Side-chain swaps in a minibinder against a Paenibacillus tianmuensis phosphotransferase enzyme family protein

Target sequence: MLGLHQLSVEELEPALLKTYDFTPYFYPGIEEHQDILAELLLLVTSSKLKQNKLIHGDFNLGNILDNQGKYTIIDWTNAQLGDARYDLAWSSFLIHIYNGEMLASAFRNAYLAHREFETEEMLRFEAIACLRWLLFHRTADVPRTETTIQRVNDIIIGNKYLNTTLMLV

Starting binder sequence: HTEEERREALRELFDALREFLEEKLEENGKLSPQDIFTAAIILYYAFDILSEDGDVDEDLIEMFSELASIVADANEELLDELAN

The two are predicted to dock like this:
Amino acid sequence: MLGLHQLSVEELEPALLKTYDFTPYFYPGIEEHQDILAELLLLVTSSKLKQNKLIHGDFNLGNILDNQGKYTIIDWTNAQLGDARYDLAWSSFLIHIYNGEMLASAFRNAYLAHREFETEEMLRFEAIACLRWLLFHRTADVPRTETTIQRVNDIIIGNKYLNTTLMLV
Amino acid sequence: HTEEERREALRELFDALREFLEEKLEENGKLSPQDIFTAAIILYYAFDILSEDGDVDEDLIEMFSELASIVADANEELLDELAN
Repeated sequence: MLGLHQLSVEELEPALLKTYDFTPYFYPGIEEHQDILAELLLLVTSSKLKQNKLIHGDFNLGNILDNQGKYTIIDWTNAQLGDARYDLAWSSFLIHIYNGEMLASAFRNAYLAHREFETEEMLRFEAIACLRWLLFHRTADVPRTETTIQRVNDIIIGNKYLNTTLMLV
Repeated sequence: HTEEERREALRELFDALREFLEEKLEENGKLSPQDIFTAAIILYYAFDILSEDGDVDEDLIEMFSELASIVADANEELLDELAN
């Protein structure tokens, strides 16, 4: 029925896959938001980002919501080399704040059962993902409700790598 | 994590996703763009996980295929609505 294939960058020719500069790629316009930038730079440096795993990298609520009345299918063909920890943290963050902890926890548990990451690394990448969403919250019309805002603030309070001055009112 | 623990975690994820999709369909009669986006993220990573294992449980493949079909049909319906 299905061909099972182990996807590993180690077996691919590196020249065929793209890399990117993390901060300008995921945080366009961040230079106008120095409070977010200052926290991001500390986290990115301490996390020692890798570009050694095939990731989607392009899960982006802006692609769905920037075109009022038009919706974009997630493009699975734009795979690139990136950090799997960031990819997991961003996806888990979005599921959490929009759909709740139960589905996000099930998602995270299934992934971590296959690719173990240290708890402190996951906290740092959660913070990195949260900073990205906070930037989008300031610069774009992302979907949000009072429940979404409460969940973002709960993450900020609960993550020691996030400054509580970033909490949303 | 043992192989059995990894399979059970993936099964729990598919059960949680199915419950999520069923709840949204009961409430609204269709999946919203947000629901489709959430499900697509989850299924993308589930596919990556399934592709890494050499001996994949056929029941897990069937669960994945069923959920993927539900999401694909919903996405097609959304695109048809946007085209009109």

The site on this phosphotransferase family protein is largely helical. It combines hydrophobic residues (Phe59, Leu61, Ile64, Leu94, Ile95, Leu103, Ala106, Phe107 and Ala110) with more polar ones (Tyr98, Asn99, Tyr111, His114 and Glu116). The 84-residue binder has three helices and meets the site mainly through the first two. All structures here are computed, and every change in binding is a prediction rather than a laboratory measurement. Each candidate is made by swapping binder residues in the baseline, the best design so far, and is compared with it.

Candidate 1 swaps Gln34 to Met in helix 2 and Leu78 to Phe in helix 3. The old residues lie against target Tyr98 and Tyr71, respectively. The double substitution enhances predicted affinity for the target. Met34 keeps target Tyr98 and adds Leu61, while Phe78 meets target Gly69. Flexible, nonpolar methionine may suit this patch better than an amide, although either swap could be responsible. Both are carried forward.

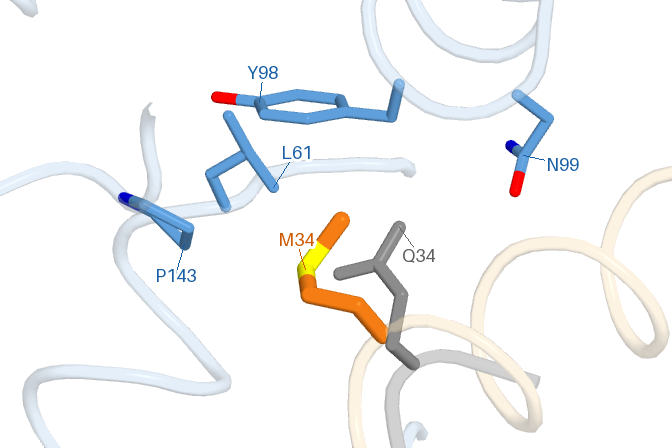
Gln34 to Met near target Leu61, Tyr98 and Asn99, with the old side chain gray, the new one orange and target residues blue. Each close-up shows one of several predicted models, with close polar atoms joined by dashes; the text follows the consensus of the predictions, so the two can differ.

Candidate 2 swaps Lys24 to Ala in helix 1, and Asp35 to Gln and Thr38 to Asn in helix 2. Only Thr38 has steady contacts, touching target Ile95 and hydrogen bonding to Asn99. The variant shows improved binding in the prediction. Asn38 retains those partners and bonds to the backbone of target Leu94. Gln35 bonds to the backbone of target Tyr98 and, through its own backbone, to Asn99. This added polar network plausibly explains the gain, though no swap is isolated. All three enter the baseline.

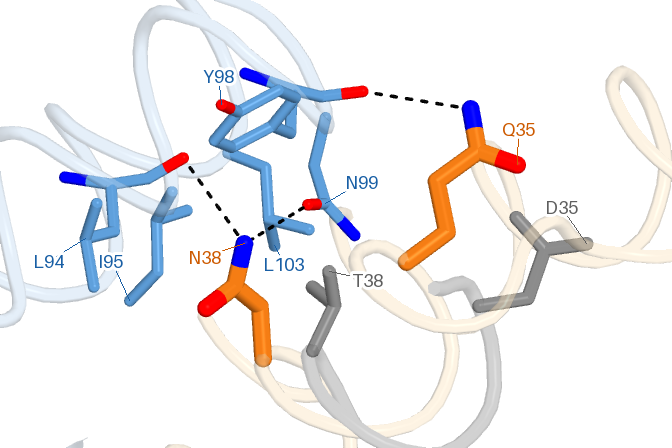
Thr38 to Asn and Asp35 to Gln, with target Leu94, Ile95, Tyr98 and Asn99.

Candidate 3 swaps Leu17 to Met and Phe20 to Asn in helix 1, and Phe37 to Leu in helix 2. Leu17 touches target Leu103, Phe20 touches target Asn99 and Leu103, and Phe37 touches target Phe59 and Ile64. In modelled binding, the variant is essentially unchanged. Met17 and Asn20 keep target Leu103, Asn20 hydrogen bonds to target Asn99, and Leu37 meets target Phe59 and Asn60. Binder Gln35 and Asn38 each lose a contact with target Asn99, so gains and losses may cancel. The baseline stands.

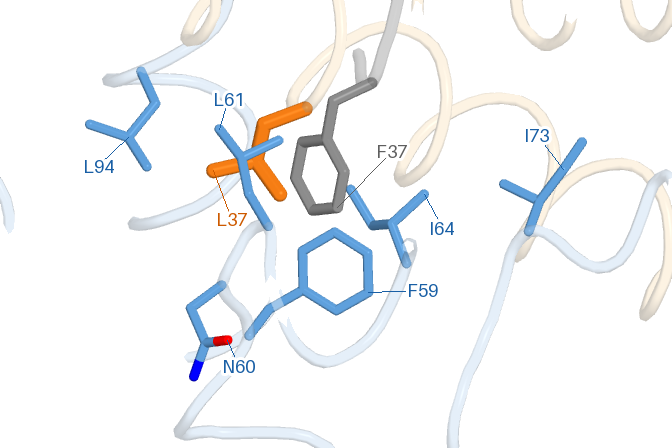
Phe37 to Leu, with target Phe59, Asn60, Leu61 and Ile64.

Candidate 4 swaps Ala39 to Glu and Phe47 to Thr in helix 2. Ala39 grazes target Asn99, and Phe47 has no steady target partner. Predicted affinity declines from the baseline. Glu39 hydrogen bonds to target Asn99, but the binder shifts position. The cost may come from partly burying a charge or from losing Phe47's bulk within the binder. Neither swap is kept.

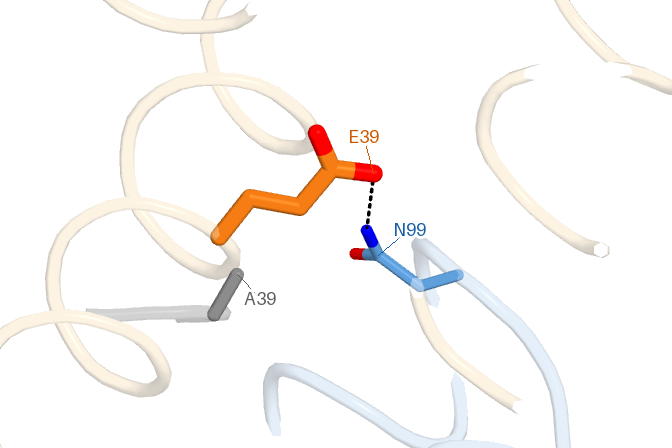
Ala39 to Glu, with target Asn99.

Candidate 5 swaps Leu13 to Trp, Leu17 to Thr and Ile36 to Lys. Leu13, in helix 1, sits against target Ala106, Phe107 and Ala110, and Leu17 against target Leu103; Ile36, in helix 2, has no lasting contact. With these in place, the binder is predicted to fall far short of the baseline. It cannot be placed reliably, so new contacts are unknown. Tryptophan may be too large here, and threonine too short and polar. The swaps are dropped.

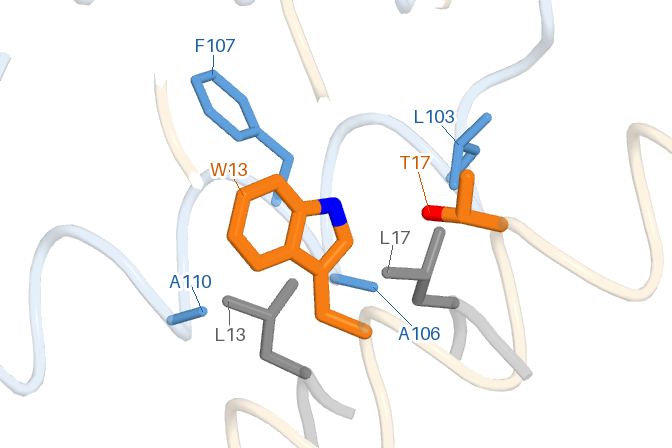
Leu13 to Trp and Leu17 to Thr, with target Leu103, Ala106, Phe107 and Ala110.

Candidate 6 swaps His1 to Ser, Tyr45 to Phe and Leu67 to Val. The terminal His1 touches target Ala113 and hydrogen bonds to Glu116. Tyr45, in helix 2, bonds to target Asp87 and rests on Phe107 and Tyr111; Leu67, in helix 3, has no steady contact. The substitutions are about neutral for predicted affinity. Ser1 loses the terminal contacts, while Phe45 keeps the aromatic partners and adds target Ala110, suggesting that the ring matters more than the hydroxyl. The baseline is retained.

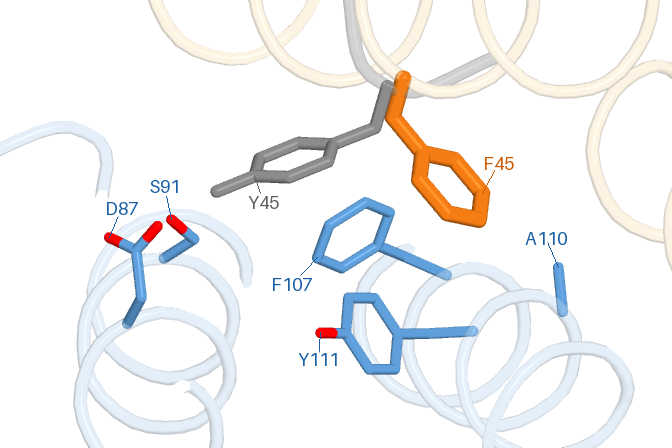
Tyr45 to Phe, with target Asp87, Phe107, Ala110 and Tyr111.

Candidate 7 swaps Leu13 to Phe and, in helix 2, Ile42 to Val and Tyr44 to Leu. Leu13 covers target Ala106, Phe107 and Ala110, Ile42 covers target Ile95, Leu103 and Phe107, and Tyr44 touches target Trp76. The variant shows greatly reduced predicted binding. No dependable arrangement of the complex emerges. Crowding at position 13 or poorer filling at 42 and 44 could disrupt the hydrophobic fit. The swaps are discarded.

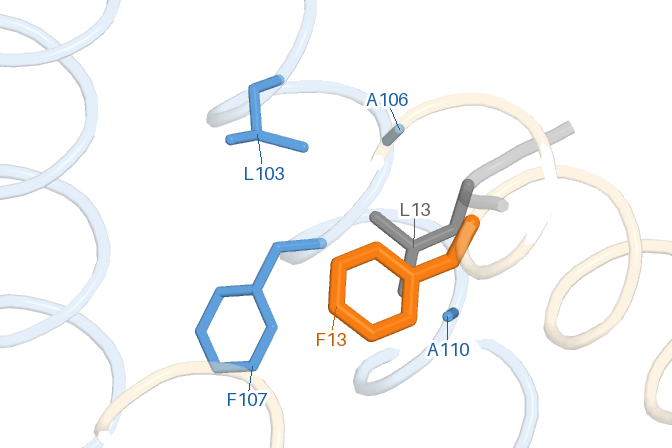
Leu13 to Phe, with target Leu103, Ala106, Phe107 and Ala110.

Candidate 8 swaps Phe37 to Met, Asn38 to Gly and Tyr45 to Phe. Phe37 touches target Phe59 and Ile64, Asn38 bonds to target Leu94 and Asn99, and Tyr45 engages target Asp87, Phe107 and Tyr111. In computed binding, the variant is about level. Gly38 gives up the hydrogen bonds, as does binder Gln35. Met37 reaches target Ile64, Leu94 and Tyr98, and Phe45 trades target Asp87 for Phe59 and Ser91, so wider packing may compensate. The baseline stays.

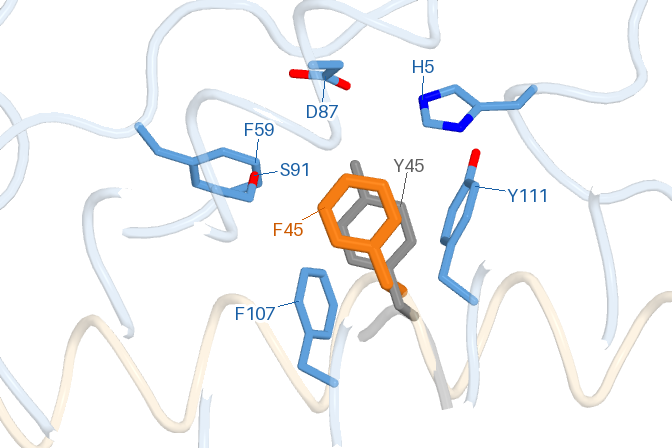
Tyr45 to Phe, with target Phe59, Ser91, Phe107 and Tyr111.

Candidate 9 swaps Gln35 to Tyr, Asp48 to Leu in helix 2, and Phe78 to Thr. Gln35 bonds to target Tyr98 and Asn99; the others have no steady contacts in this baseline. Predicted affinity declines steeply. Tyr35 only brushes those partners, Leu48 grazes target Leu4, and Thr78 finds none. The lost hydrogen bonds may contribute, but candidate 8 tolerates their loss, so they are an incomplete explanation. Nothing is carried forward.

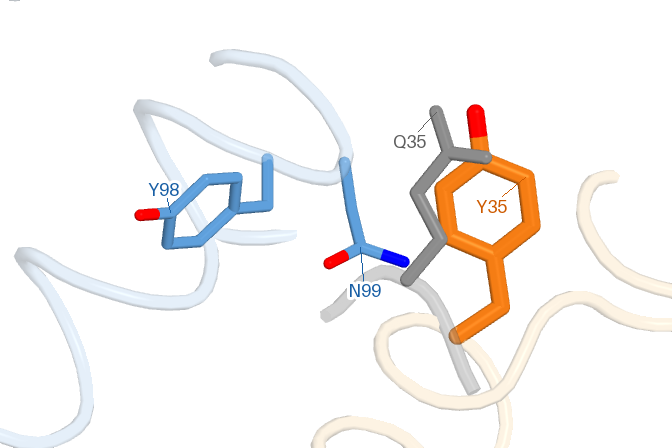
Gln35 to Tyr, with target Tyr98 and Asn99.

Candidate 10 swaps His1 to Ser, Ala39 to Leu and Asp48 to Asn. His1 engages target Ala113 and Glu116, Ala39 grazes target Asn99, and Asp48 has no steady partner. With these in place, the binder is predicted to outbind the baseline. It settles differently, with Ser1 hydrogen bonding to the backbone of target Ala113 and, through its own backbone, to Glu116. Leu39 lightly touches target Asn99 and Leu103, and Asn48 remains unengaged. Ser1 makes no such bonds in candidate 6, so the gain may depend on added nonpolar bulk at 39 or charge removal at 48. All three enter the baseline.

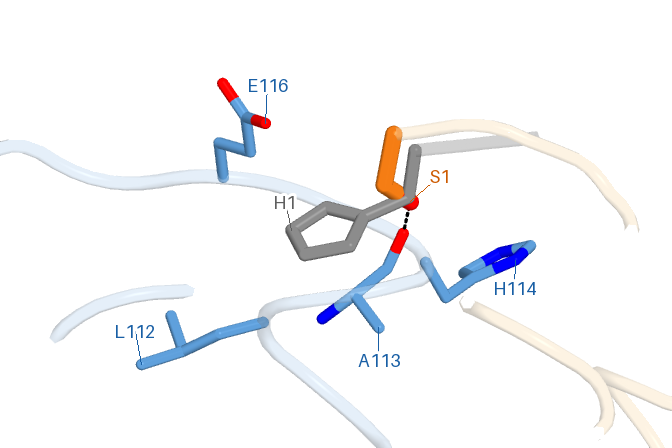
His1 to Ser, with target Ala113, His114 and Glu116.

Candidate 11 swaps Met34 to Gln, Asn38 to Thr and Phe78 to Leu, restoring their starting identities. Met34 touches target Tyr98, Asn38 bonds to target Leu94 and Asn99, and Phe78 now touches target Ile64. In modelled binding, the variant is severely impaired. The binder moves, Thr38 lacks the bond to target Leu94, Leu78 has no steady partner, and binder Gln35 loses its hydrogen bonds. Gln34 still meets target Tyr98. The replaced residues probably help seat the binder as a group, and they are retained.

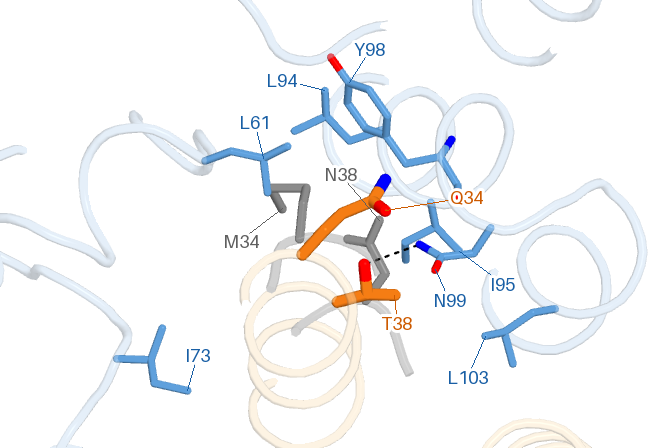
Asn38 to Thr and Met34 to Gln, with target Leu94, Ile95, Tyr98 and Asn99.

Candidate 12 swaps Tyr45 to Phe and Ile49 to Val in helix 2. Tyr45 rests on target Phe107 and Tyr111, and Ile49 on target His114. The substitutions are roughly neutral for predicted affinity. These contacts persist and Phe45 adds target Ala110, so both conservative swaps seem to preserve the fit. Neither is adopted.

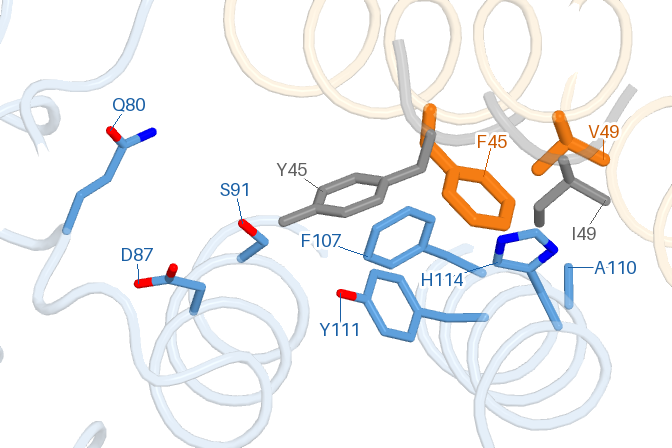
Tyr45 to Phe and Ile49 to Val, with target Phe107, Ala110, Tyr111 and His114.

Candidate 13 swaps Phe14 to Leu in helix 1 and Tyr45 to Phe. Phe14 has no steady contact, while Tyr45 touches target Phe107 and Tyr111. The variant shows essentially unchanged predicted binding. Phe45 adds target Leu2 and Ala110, while binder Phe37 leaves target Leu61 and binder Glu52 loses its hydrogen bond to target His114. The hydroxyl again appears dispensable. The baseline stands.

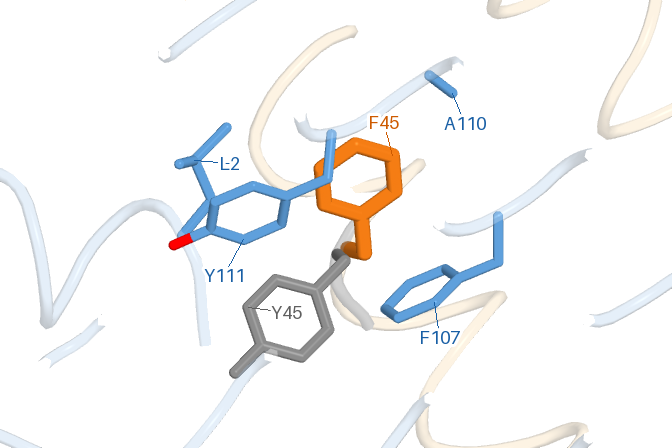
Tyr45 to Phe, with the old binder overlaid on the new pose beside target Leu2, Phe107, Ala110 and Tyr111.

Candidate 14 swaps Leu13 to Ile and, in helix 3, Leu79 to Ile. Leu13 contacts target Ala106, Phe107 and Ala110; Leu79 has no steady partner. Predicted affinity drops far below the baseline. Ile13 keeps the same partners, and although binder Ile49 loses target His114, the contacts do not explain so large a fall. Isoleucine branches closer to the backbone, which may disturb helix packing at either position. Both swaps are dropped.

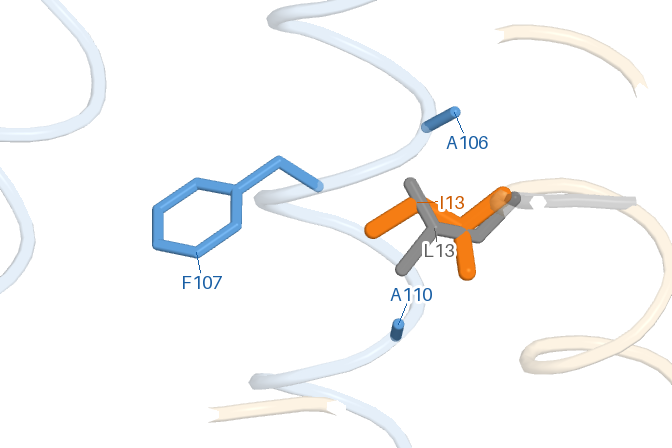
Leu13 to Ile, with the old binder overlaid on the new pose beside target Ala106, Phe107 and Ala110.

Candidate 15 swaps Leu10 to Glu and Leu17 to Asp in helix 1. Leu10 skims target Ala110, and Leu17 lies on target Leu103. With these in place, the binder is expected to underperform the baseline by a wide margin. Its placement becomes uncertain. Carboxylates are costly to bury against nonpolar surface, which is a likely cause. Neither swap is kept.

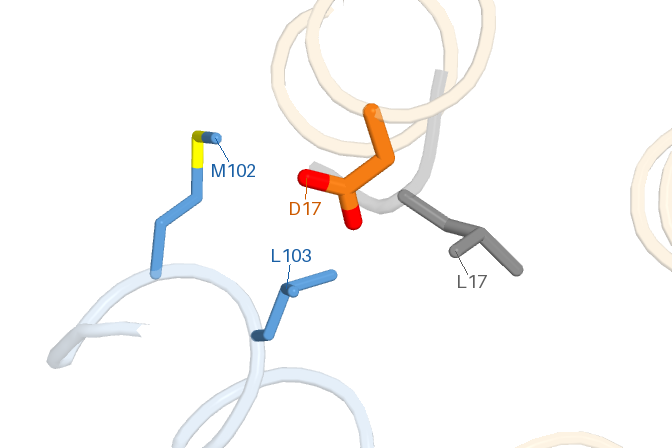
Leu17 to Asp, with target Met102 and Leu103.

The best design overall is candidate 10, which has a confidently modelled interface and is predicted to bind far better than the start. It carries His1 to Ser, Lys24 to Ala, Gln34 to Met, Asp35 to Gln, Thr38 to Asn, Ala39 to Leu, Asp48 to Asn and Leu78 to Phe.

Final binder sequence: STEEERREALRELFDALREFLEEALEENGKLSPMQIFNLAIILYYAFNILSEDGDVDEDLIEMFSELASIVADANEEFLDELAN

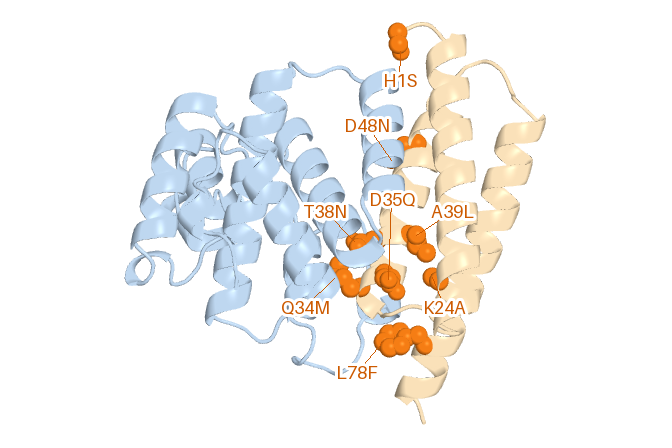
The final complex, with the target pale blue, the binder pale orange and side chains that differ from the start as orange spheres.

The predictions favor a binder that covers target Ile95, Leu103, Ala106, Phe107 and Ala110 with closely fitting aliphatic side chains, supplied here by binder Leu13, Leu17 and Ile42. An aromatic ring at binder position 45 covers target Phe107 and Tyr111, with Tyr and Phe serving about equally. Neutral amides at binder positions 35 and 38 are favored for reaching target Asn99 and the backbones of Leu94 and Tyr98, although extra packing may substitute for their bonds. Nonpolar Met34, Leu39 and Phe78 on the binder each accompany a predicted gain. Binder position 37 accepts Leu or Met, 17 accepts Met, 20 accepts Asn and 49 accepts Val in the combinations tried.

The predictions disfavor designs with aromatic or beta-branched residues at binder position 13, polar or acidic residues along the face formed by 10 and 17, Tyr at 35, Glu at 39, or smaller residues at 42 and 44. Because every candidate combines swaps, these preferences are inferred from groups of changes and are not established for single residues.